# Nanobody swaps against an OmpR/PhoB-type domain

The target is an OmpR/PhoB-type domain-containing protein from a Chloroflexota bacterium, possibly just one domain of it.

Target sequence: MAKRKTPQTRRKRKAKRLQAGGISLDLENRCVTKGKVTVRLTPKECALLQTFMKNGGAVLTRKFLMKEVWDTDWTEDTRTLDVHVRWLREKIEDNPSKPVYLRTVRGVGYRFEVPG

Starting nanobody (VHH): QVQLAESGGGLVQPGGSLRLSCSASGGDFDNMDFGWYRQAPGKQRELVASIADARLNETNYADSVKGRFTISRDNVEKRVYLEMNNLKPEDTAVYYCNAISREGQYWGQGTQVTVSS

Modelled complex:
Amino acid sequence: MAKRKTPQTRRKRKAKRLQAGGISLDLENRCVTKGKVTVRLTPKECALLQTFMKNGGAVLTRKFLMKEVWDTDWTEDTRTLDVHVRWLREKIEDNPSKPVYLRTVRGVGYRFEVPG
Amino acid sequence: QVQLAESGGGLVQPGGSLRLSCSASGGDFDNMDFGWYRQAPGKQRELVASIADARLNETNYADSVKGRFTISRDNVEKRVYLEMNNLKPEDTAVYYCNAISREGQYWGQGTQVTVSS
């Protein structure tokens, strides 16, 4: 007598999301939603935005961001950070030249804030 | 997949001029940020000049080269230039073209610039 095989149950994990001030970051699919618009992020853009959103309100130094996202202690040149912040602003700011989420802290680094 | 090739280096007397060229292939040139770096023997590689993607009109220079060097890009020919004027012995170095794209960061193999009498 053959024993009836139990159906295979597929385990599904919830997509990890971060939300702040009308911005929703989907870490599994690497996309960000603001209002009705969803855009894809590169792995570095996603990691950078995640780092900012996890540390909302805190001033993050260039050294910290380079280590956290690029895994490097070499901070004589942090230009790739500045370029990626610019690219993130293009995706999440209403006006990238007048950012309200991703703000520069001159001489130190950057800060993520929820406007209003 | 981005490939960068530098040219235009050489030997020049103090006060002289050189024009470095970097050809770029295999990427989305208009959406890349470019830079020129240099490395003298025994020193760390340093940024000399950078130029933003084609949409922005933004350049930056190291203090040591401001007023003497000019970075530019030709988006039709897919080239980046460094015009170097009033060259000094301390400008002697290997000069590297650099590109930052959304896929990664890329380097050329370098071109030697020697400023000597």

Numbering is sequential along each chain, not an antibody scheme. The site comprises target E45, R79, T80, V83, R86, W87, E90 and K91 in helices, and T42, E76 and D77 in loops. All structures and binding outcomes here are computed, not measured.

At the start, the binder's CDR1 meets target R79, V83 and R86, and CDR2 meets R79, R86 and E90. CDR3 stretches from target R79 to E45, while the framework contacts D77 and R79. Each round makes swaps in the working design, the best so far, and is compared with it.

## CDR1 and CDR3 along the target helix

Round 1 makes D33L/I100E, and predicted affinity decreases sharply. Binder D33 had a salt bridge to target R86, and binder I100 lay against target R79, T80, V83 and W87. The variant cannot be placed reliably. Burying a carboxylate at 100 is a plausible cost, though the two swaps are not separated.

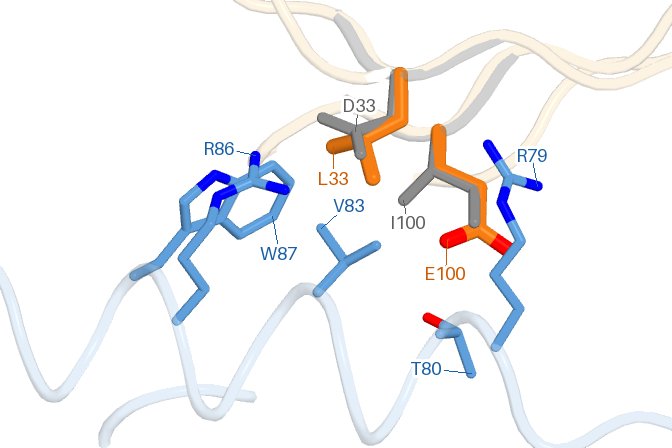
D33L/I100E laid onto the earlier pose near target R79, V83, R86 and W87, with old side chains gray, new ones orange and target residues blue. Only one of the repeated predictions is pictured each time, with dashes for its possible hydrogen bonds; the text goes by what most predictions agree on, which may be fewer bonds.

In round 2, D33W/R102M is predicted to bind more weakly. Binder W33 covers target V83, R86 and W87 but cannot form the aspartate's salt bridge. Binder M102 still meets target T42 and W87, without arginine's bridges to E45 and E90. Binder D53 also loses its bridge to target R86, and binder I100 leaves target W87. The lost charge pairs may outweigh the added aromatic surface.

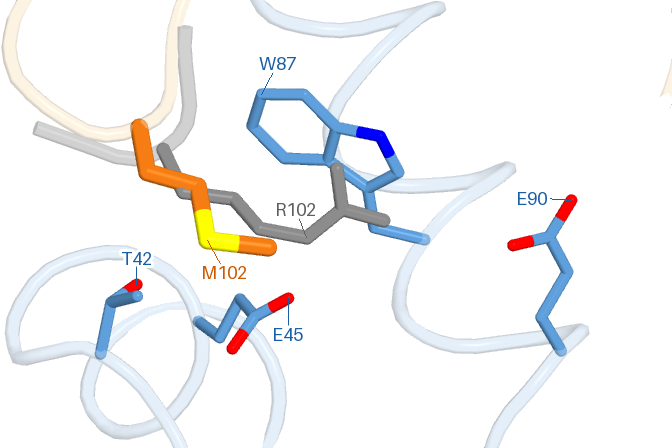
R102M beside target T42, E45, W87 and E90.

Round 3 tries G35E, and computed binding goes down steeply. Binder G35 only grazes target R79, and the variant has no dependable pose. An acid near an arginine looks attractive, but there may be too little room for it.

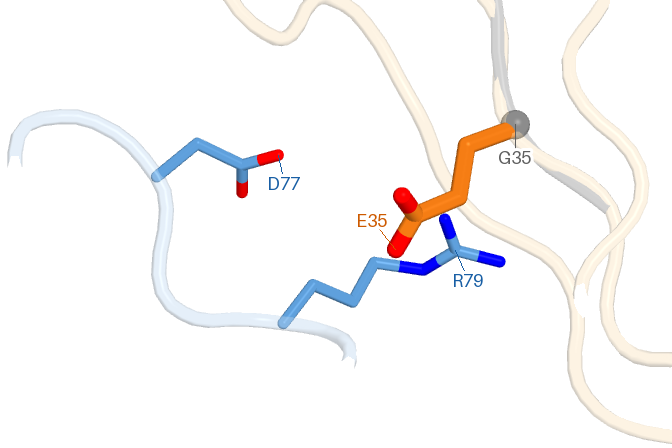
G35E overlaid on the earlier pose, with target D77 and R79.

Round 4 brings D33Y/S101A, which is expected to enhance affinity. Binder Y33 trades a salt bridge for packing across target V83, R86 and W87, surfaces that suit an aromatic ring. Binder E58 replaces D53 as the partner of target R86, and D53 is no longer close to the like charge of target E90. Binder A101 stays peripheral, brushing target H84 and W87. The contacts change most around the tyrosine, but neither swap is isolated. Both enter the working design.

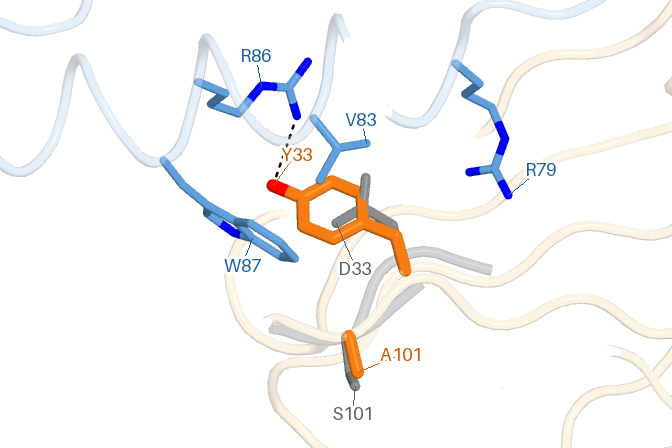
D33Y/S101A with target R79, V83, R86 and W87.

With N31P/F34A in round 5, predicted affinity decreases greatly. Binder N31 and F34 make only glancing contact with target W87 and R79, respectively, so contacts do not explain why the variant has no reliable pose. Proline may distort CDR1, or removing the phenylalanine may loosen the nanobody's own core.

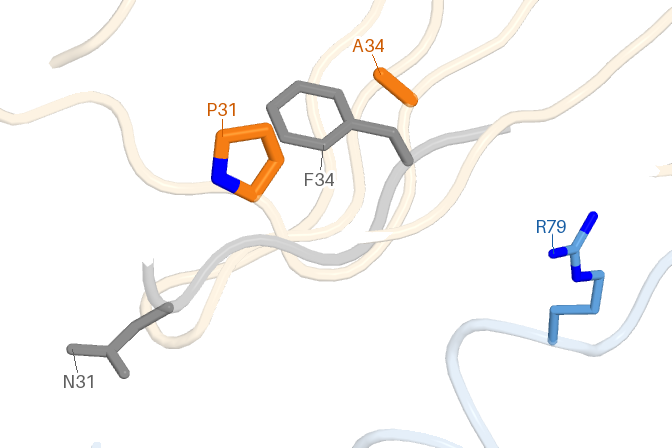
N31P/F34A with target R79.

Round 6 tests S50Q/I100Q, which is predicted to diminish binding severely. Binder S50 rested on target R79, and binder I100 on the patch around target V83 and W87. No trustworthy pose emerges. As in round 1, a polar residue at 100 accompanies a large loss, suggesting a need for a hydrophobic side chain, although both rounds carry a second swap.

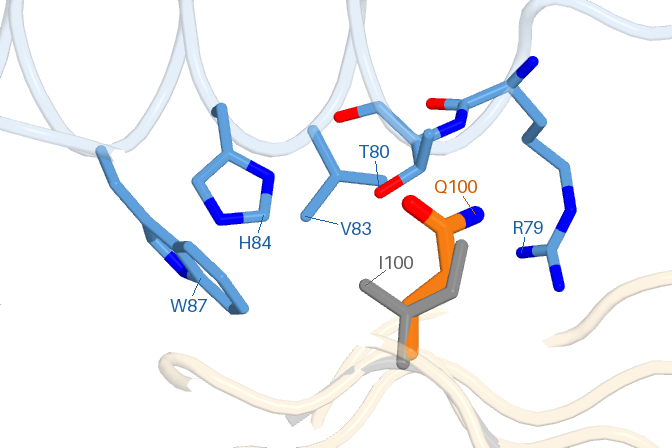
I100Q laid onto the earlier pose among target R79, T80, V83, H84 and W87.

In round 7, R102G is predicted to bind far more weakly. Glycine removes both the packing on target T42 and W87 and the salt bridges to target E45 and E90, and the complex becomes uncertain. This single swap points to binder R102 as an anchor.

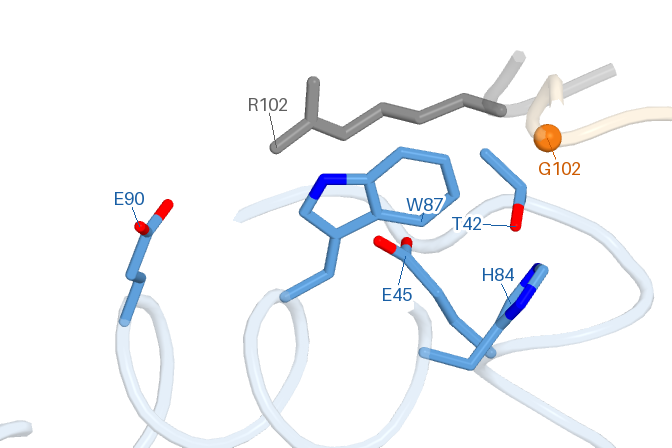
R102G with target T42, E45, H84, W87 and E90.

## CDR2 and its neighbours at target R79, R86 and E90

Round 8 makes S50P/R55G, and computed binding goes down by a wide margin. Binder P50 hardly reaches target R79, where serine packed, and binder G55 lacks the salt bridge to target E90. The pose shifts, parting binder E58 from target R86 and binder R102 from target T42. The missing charge, backbone strain from proline, or both could be responsible.

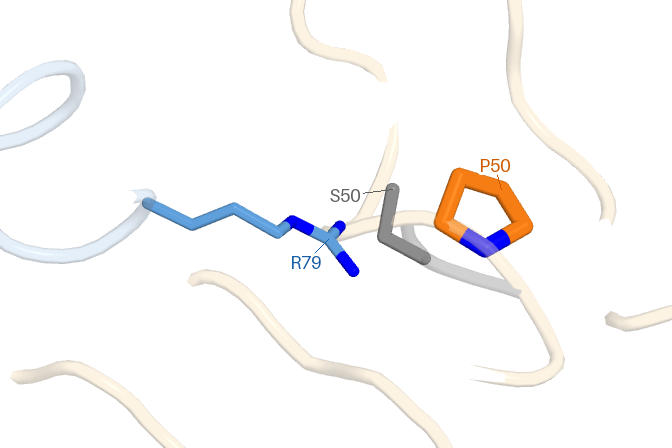
S50P next to target R79.

In round 9, G35A/L56Y is predicted to boost binding. Binder Y56 lies against target R86 as leucine did and adds a hydrogen bond to target E90. Tyrosine plausibly suits this spot by offering a ring to the arginine and a hydroxyl to the glutamate. Binder A35, like glycine, only skims target R79, and its share is unknown. The working design takes both swaps.

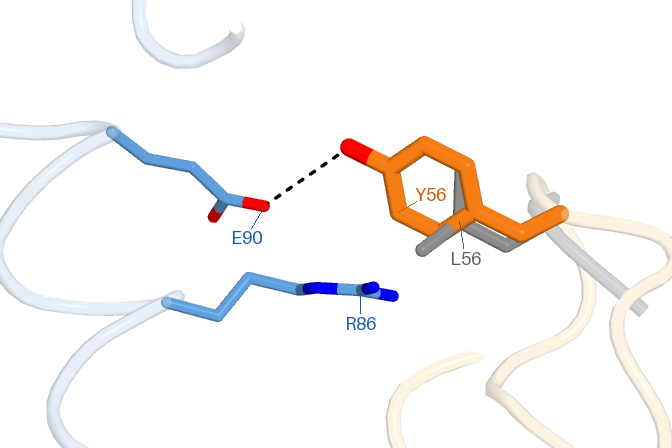
L56Y with target R86 and E90.

Round 10 tries F34Y, which is expected to reduce affinity. Binder Y34 forms a backbone hydrogen bond to target R79, where phenylalanine made only faint contact, so the interface does not explain the loss. The added hydroxyl may fit poorly inside the nanobody.

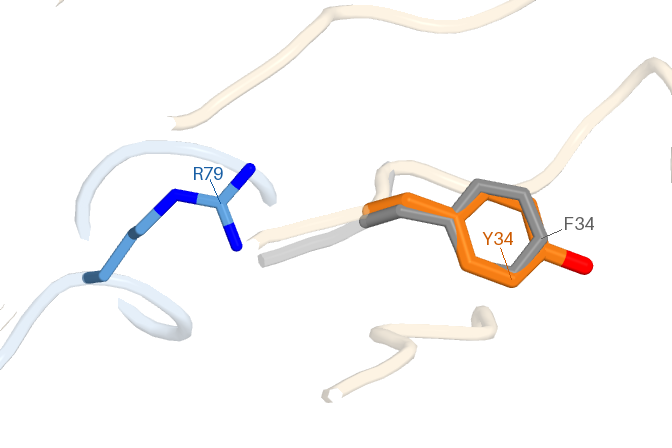
F34Y near target R79.

For A52Y/N98D in round 11, predicted affinity decreases. Binder Y52 gains packing and a hydrogen bond with target R86, which alanine scarcely reached, but binder E58 loses its bridge to that arginine. Binder D98 turns a hydrogen bond with target R79 into a salt bridge, while bringing negative charge near target D77. Each new contact seems to come at a price.

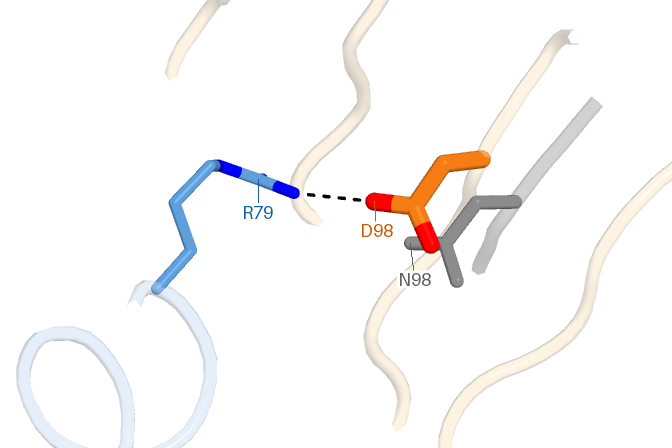
N98D beside target R79.

## CDR1 and CDR2 around target W87 and R79

Round 12 makes N31G, and computed binding goes up. Binder residue 31 only brushes target W87 before and after, so the contacts offer no explanation. Glycine may let CDR1 adopt a more comfortable backbone shape. G31 joins the working design.

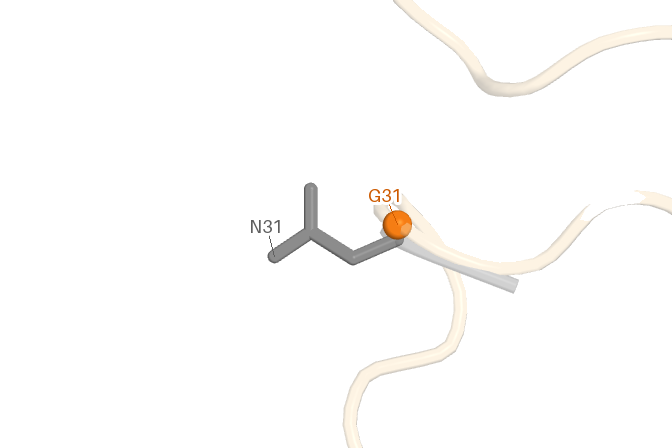
N31G, with no target residue near enough to be drawn.

In round 13, S50G leaves predicted affinity about the same. Both residues make only marginal contact with target R79. That arginine gains backbone hydrogen bonds with binder F34 and I51 and loses its bond with binder N98, perhaps an even trade. The working design keeps S50.

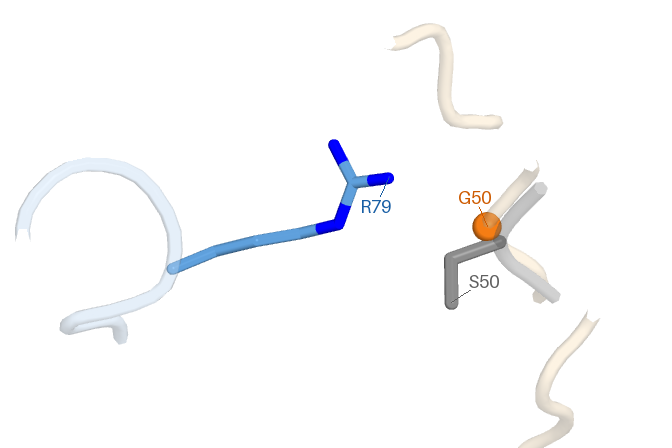
S50G with target R79.

Round 14 tests G31T/Y56L, which is predicted to bind more weakly. Binder T31 remains at the fringe of target W87. Binder L56 keeps the packing on target R86 but loses the hydrogen bond to target E90. The result agrees with rounds 9 and 12, without showing how the loss divides between the swaps.

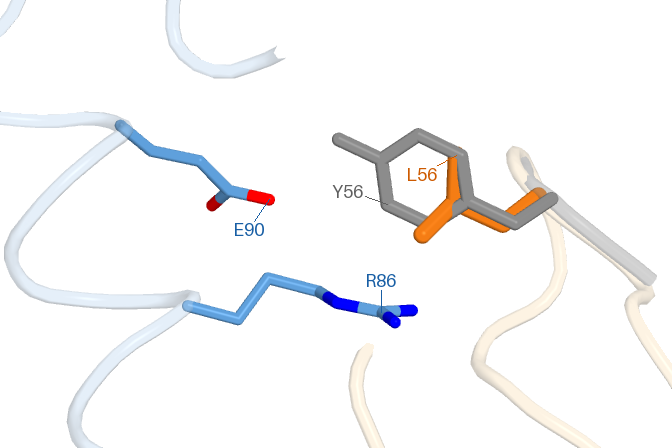
Y56L beside target R86 and E90.

In round 15, A35Y is expected to reduce affinity greatly. The new ring presses on target R79, which alanine only skimmed, and binder Y37 gains a hydrogen bond to the same arginine. However, binder Y56 loses its hold on target R86 and E90. Together with G35E, this suggests that a large residue at 35 disturbs the fit of the wider interface.

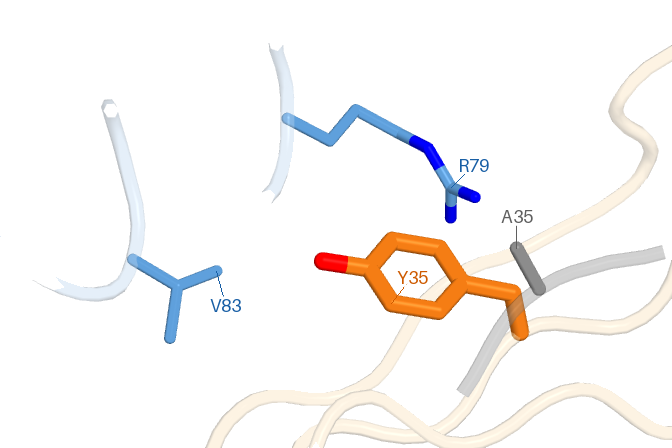
A35Y with target R79 and V83.

## The target's acidic pair and the V83–W87 patch

Round 16 makes R102E, and predicted affinity decreases. Binder E102 retains contact with target T42 but loses the packing on target W87 and both salt bridges. An acid is a poor match for target E45 and E90. The drop is milder than for glycine in round 7, though the working design has changed since then.

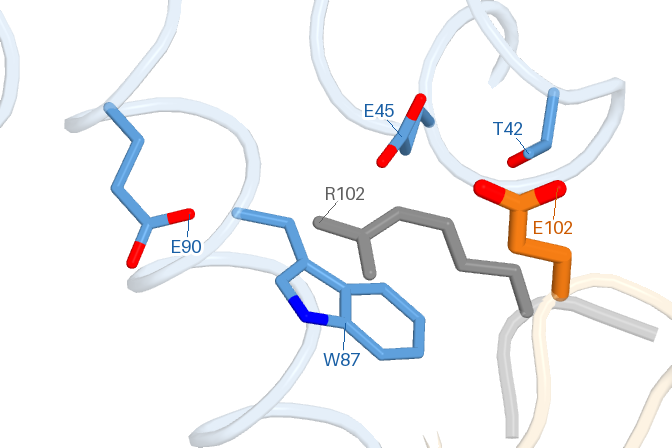
R102E among target T42, E45, W87 and E90.

With Y33F/S50F in round 17, computed binding goes down sharply. Binder F33 covers target V83, R86 and W87, as tyrosine did. Binder F50 now packs against target R79 and V83, while binder Y56 loses its hydrogen bond to target E90. Crowding at 50 is one possible cause, but the missing hydroxyl at 33 may also matter.

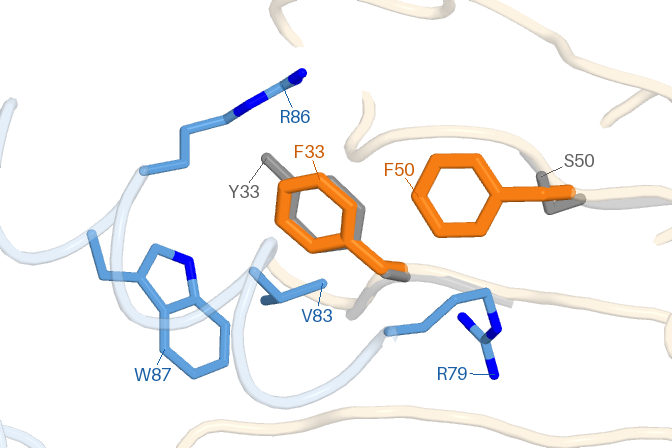
Y33F/S50F with target R79, V83, R86 and W87.

Round 18 tries Y33L, which is predicted to bind much more weakly. Binder L33 reaches target V83 and W87 but not R86. Binder F34 gains a backbone hydrogen bond to target R79, yet binder L47 and R102 lose their packing on target R79 and T42, respectively. Hydrophobicity alone appears insufficient at 33, where tyrosine spans all three target side chains.

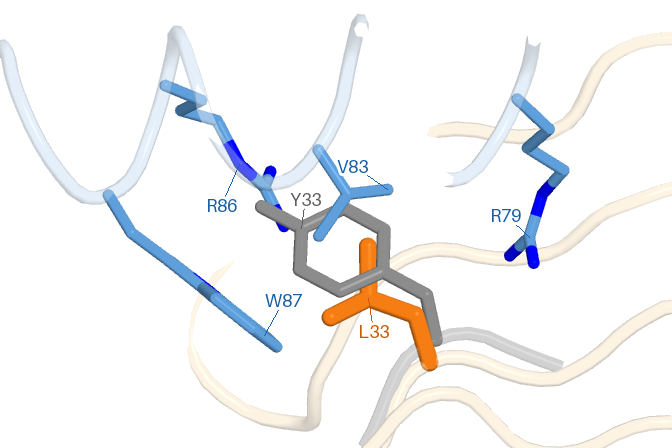
Y33L with target R79, V83, R86 and W87.

## The whole interface

The best design is the working design from round 12, carrying N31G/D33Y/G35A/L56Y/S101A. It is predicted to bind far more tightly than the start, and its interface is modelled with confidence. One possible strain persists, as binder D53 again lies near the like charge of target E90.

Final sequence: QVQLAESGGGLVQPGGSLRLSCSASGGDFDGMYFAWYRQAPGKQRELVASIADARYNETNYADSVKGRFTISRDNVEKRVYLEMNNLKPEDTAVYYCNAIAREGQYWGQGTQVTVSS

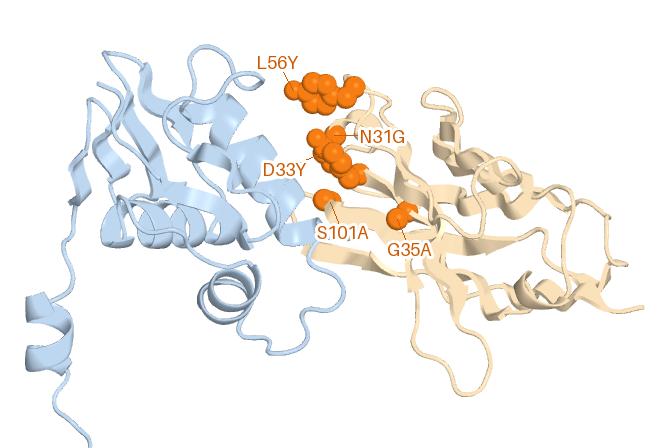
The final complex, with the target pale blue, the binder pale orange and side chains that differ from the start as orange spheres.

The predictions favor a binder that covers target V83 and W87 with tyrosine at 33 and a hydrophobic residue such as isoleucine at 100. Around that center, they favor matched charges: binder R102 against target E45 and E90, binder R55 against target E90, and binder E58 against target R86. Tyrosine at binder 56 links target R86 and E90. At the other end, binder L47 and neutral N98 hold target R79, while binder Y37 bonds to target D77.

The models also prefer small binder residues at 31 (glycine), 35 (alanine or glycine) and 50 (serine or glycine), with phenylalanine kept at 34. Single swaps argue against replacing R102, placing leucine at 33 or putting a large side chain at 35. Paired swaps argue, less directly, against polar residues at 100, an acid at 98, and bulk or proline at 50. Extra contact with target R79 is not favored when it costs the binder its contacts with target R86 or E90.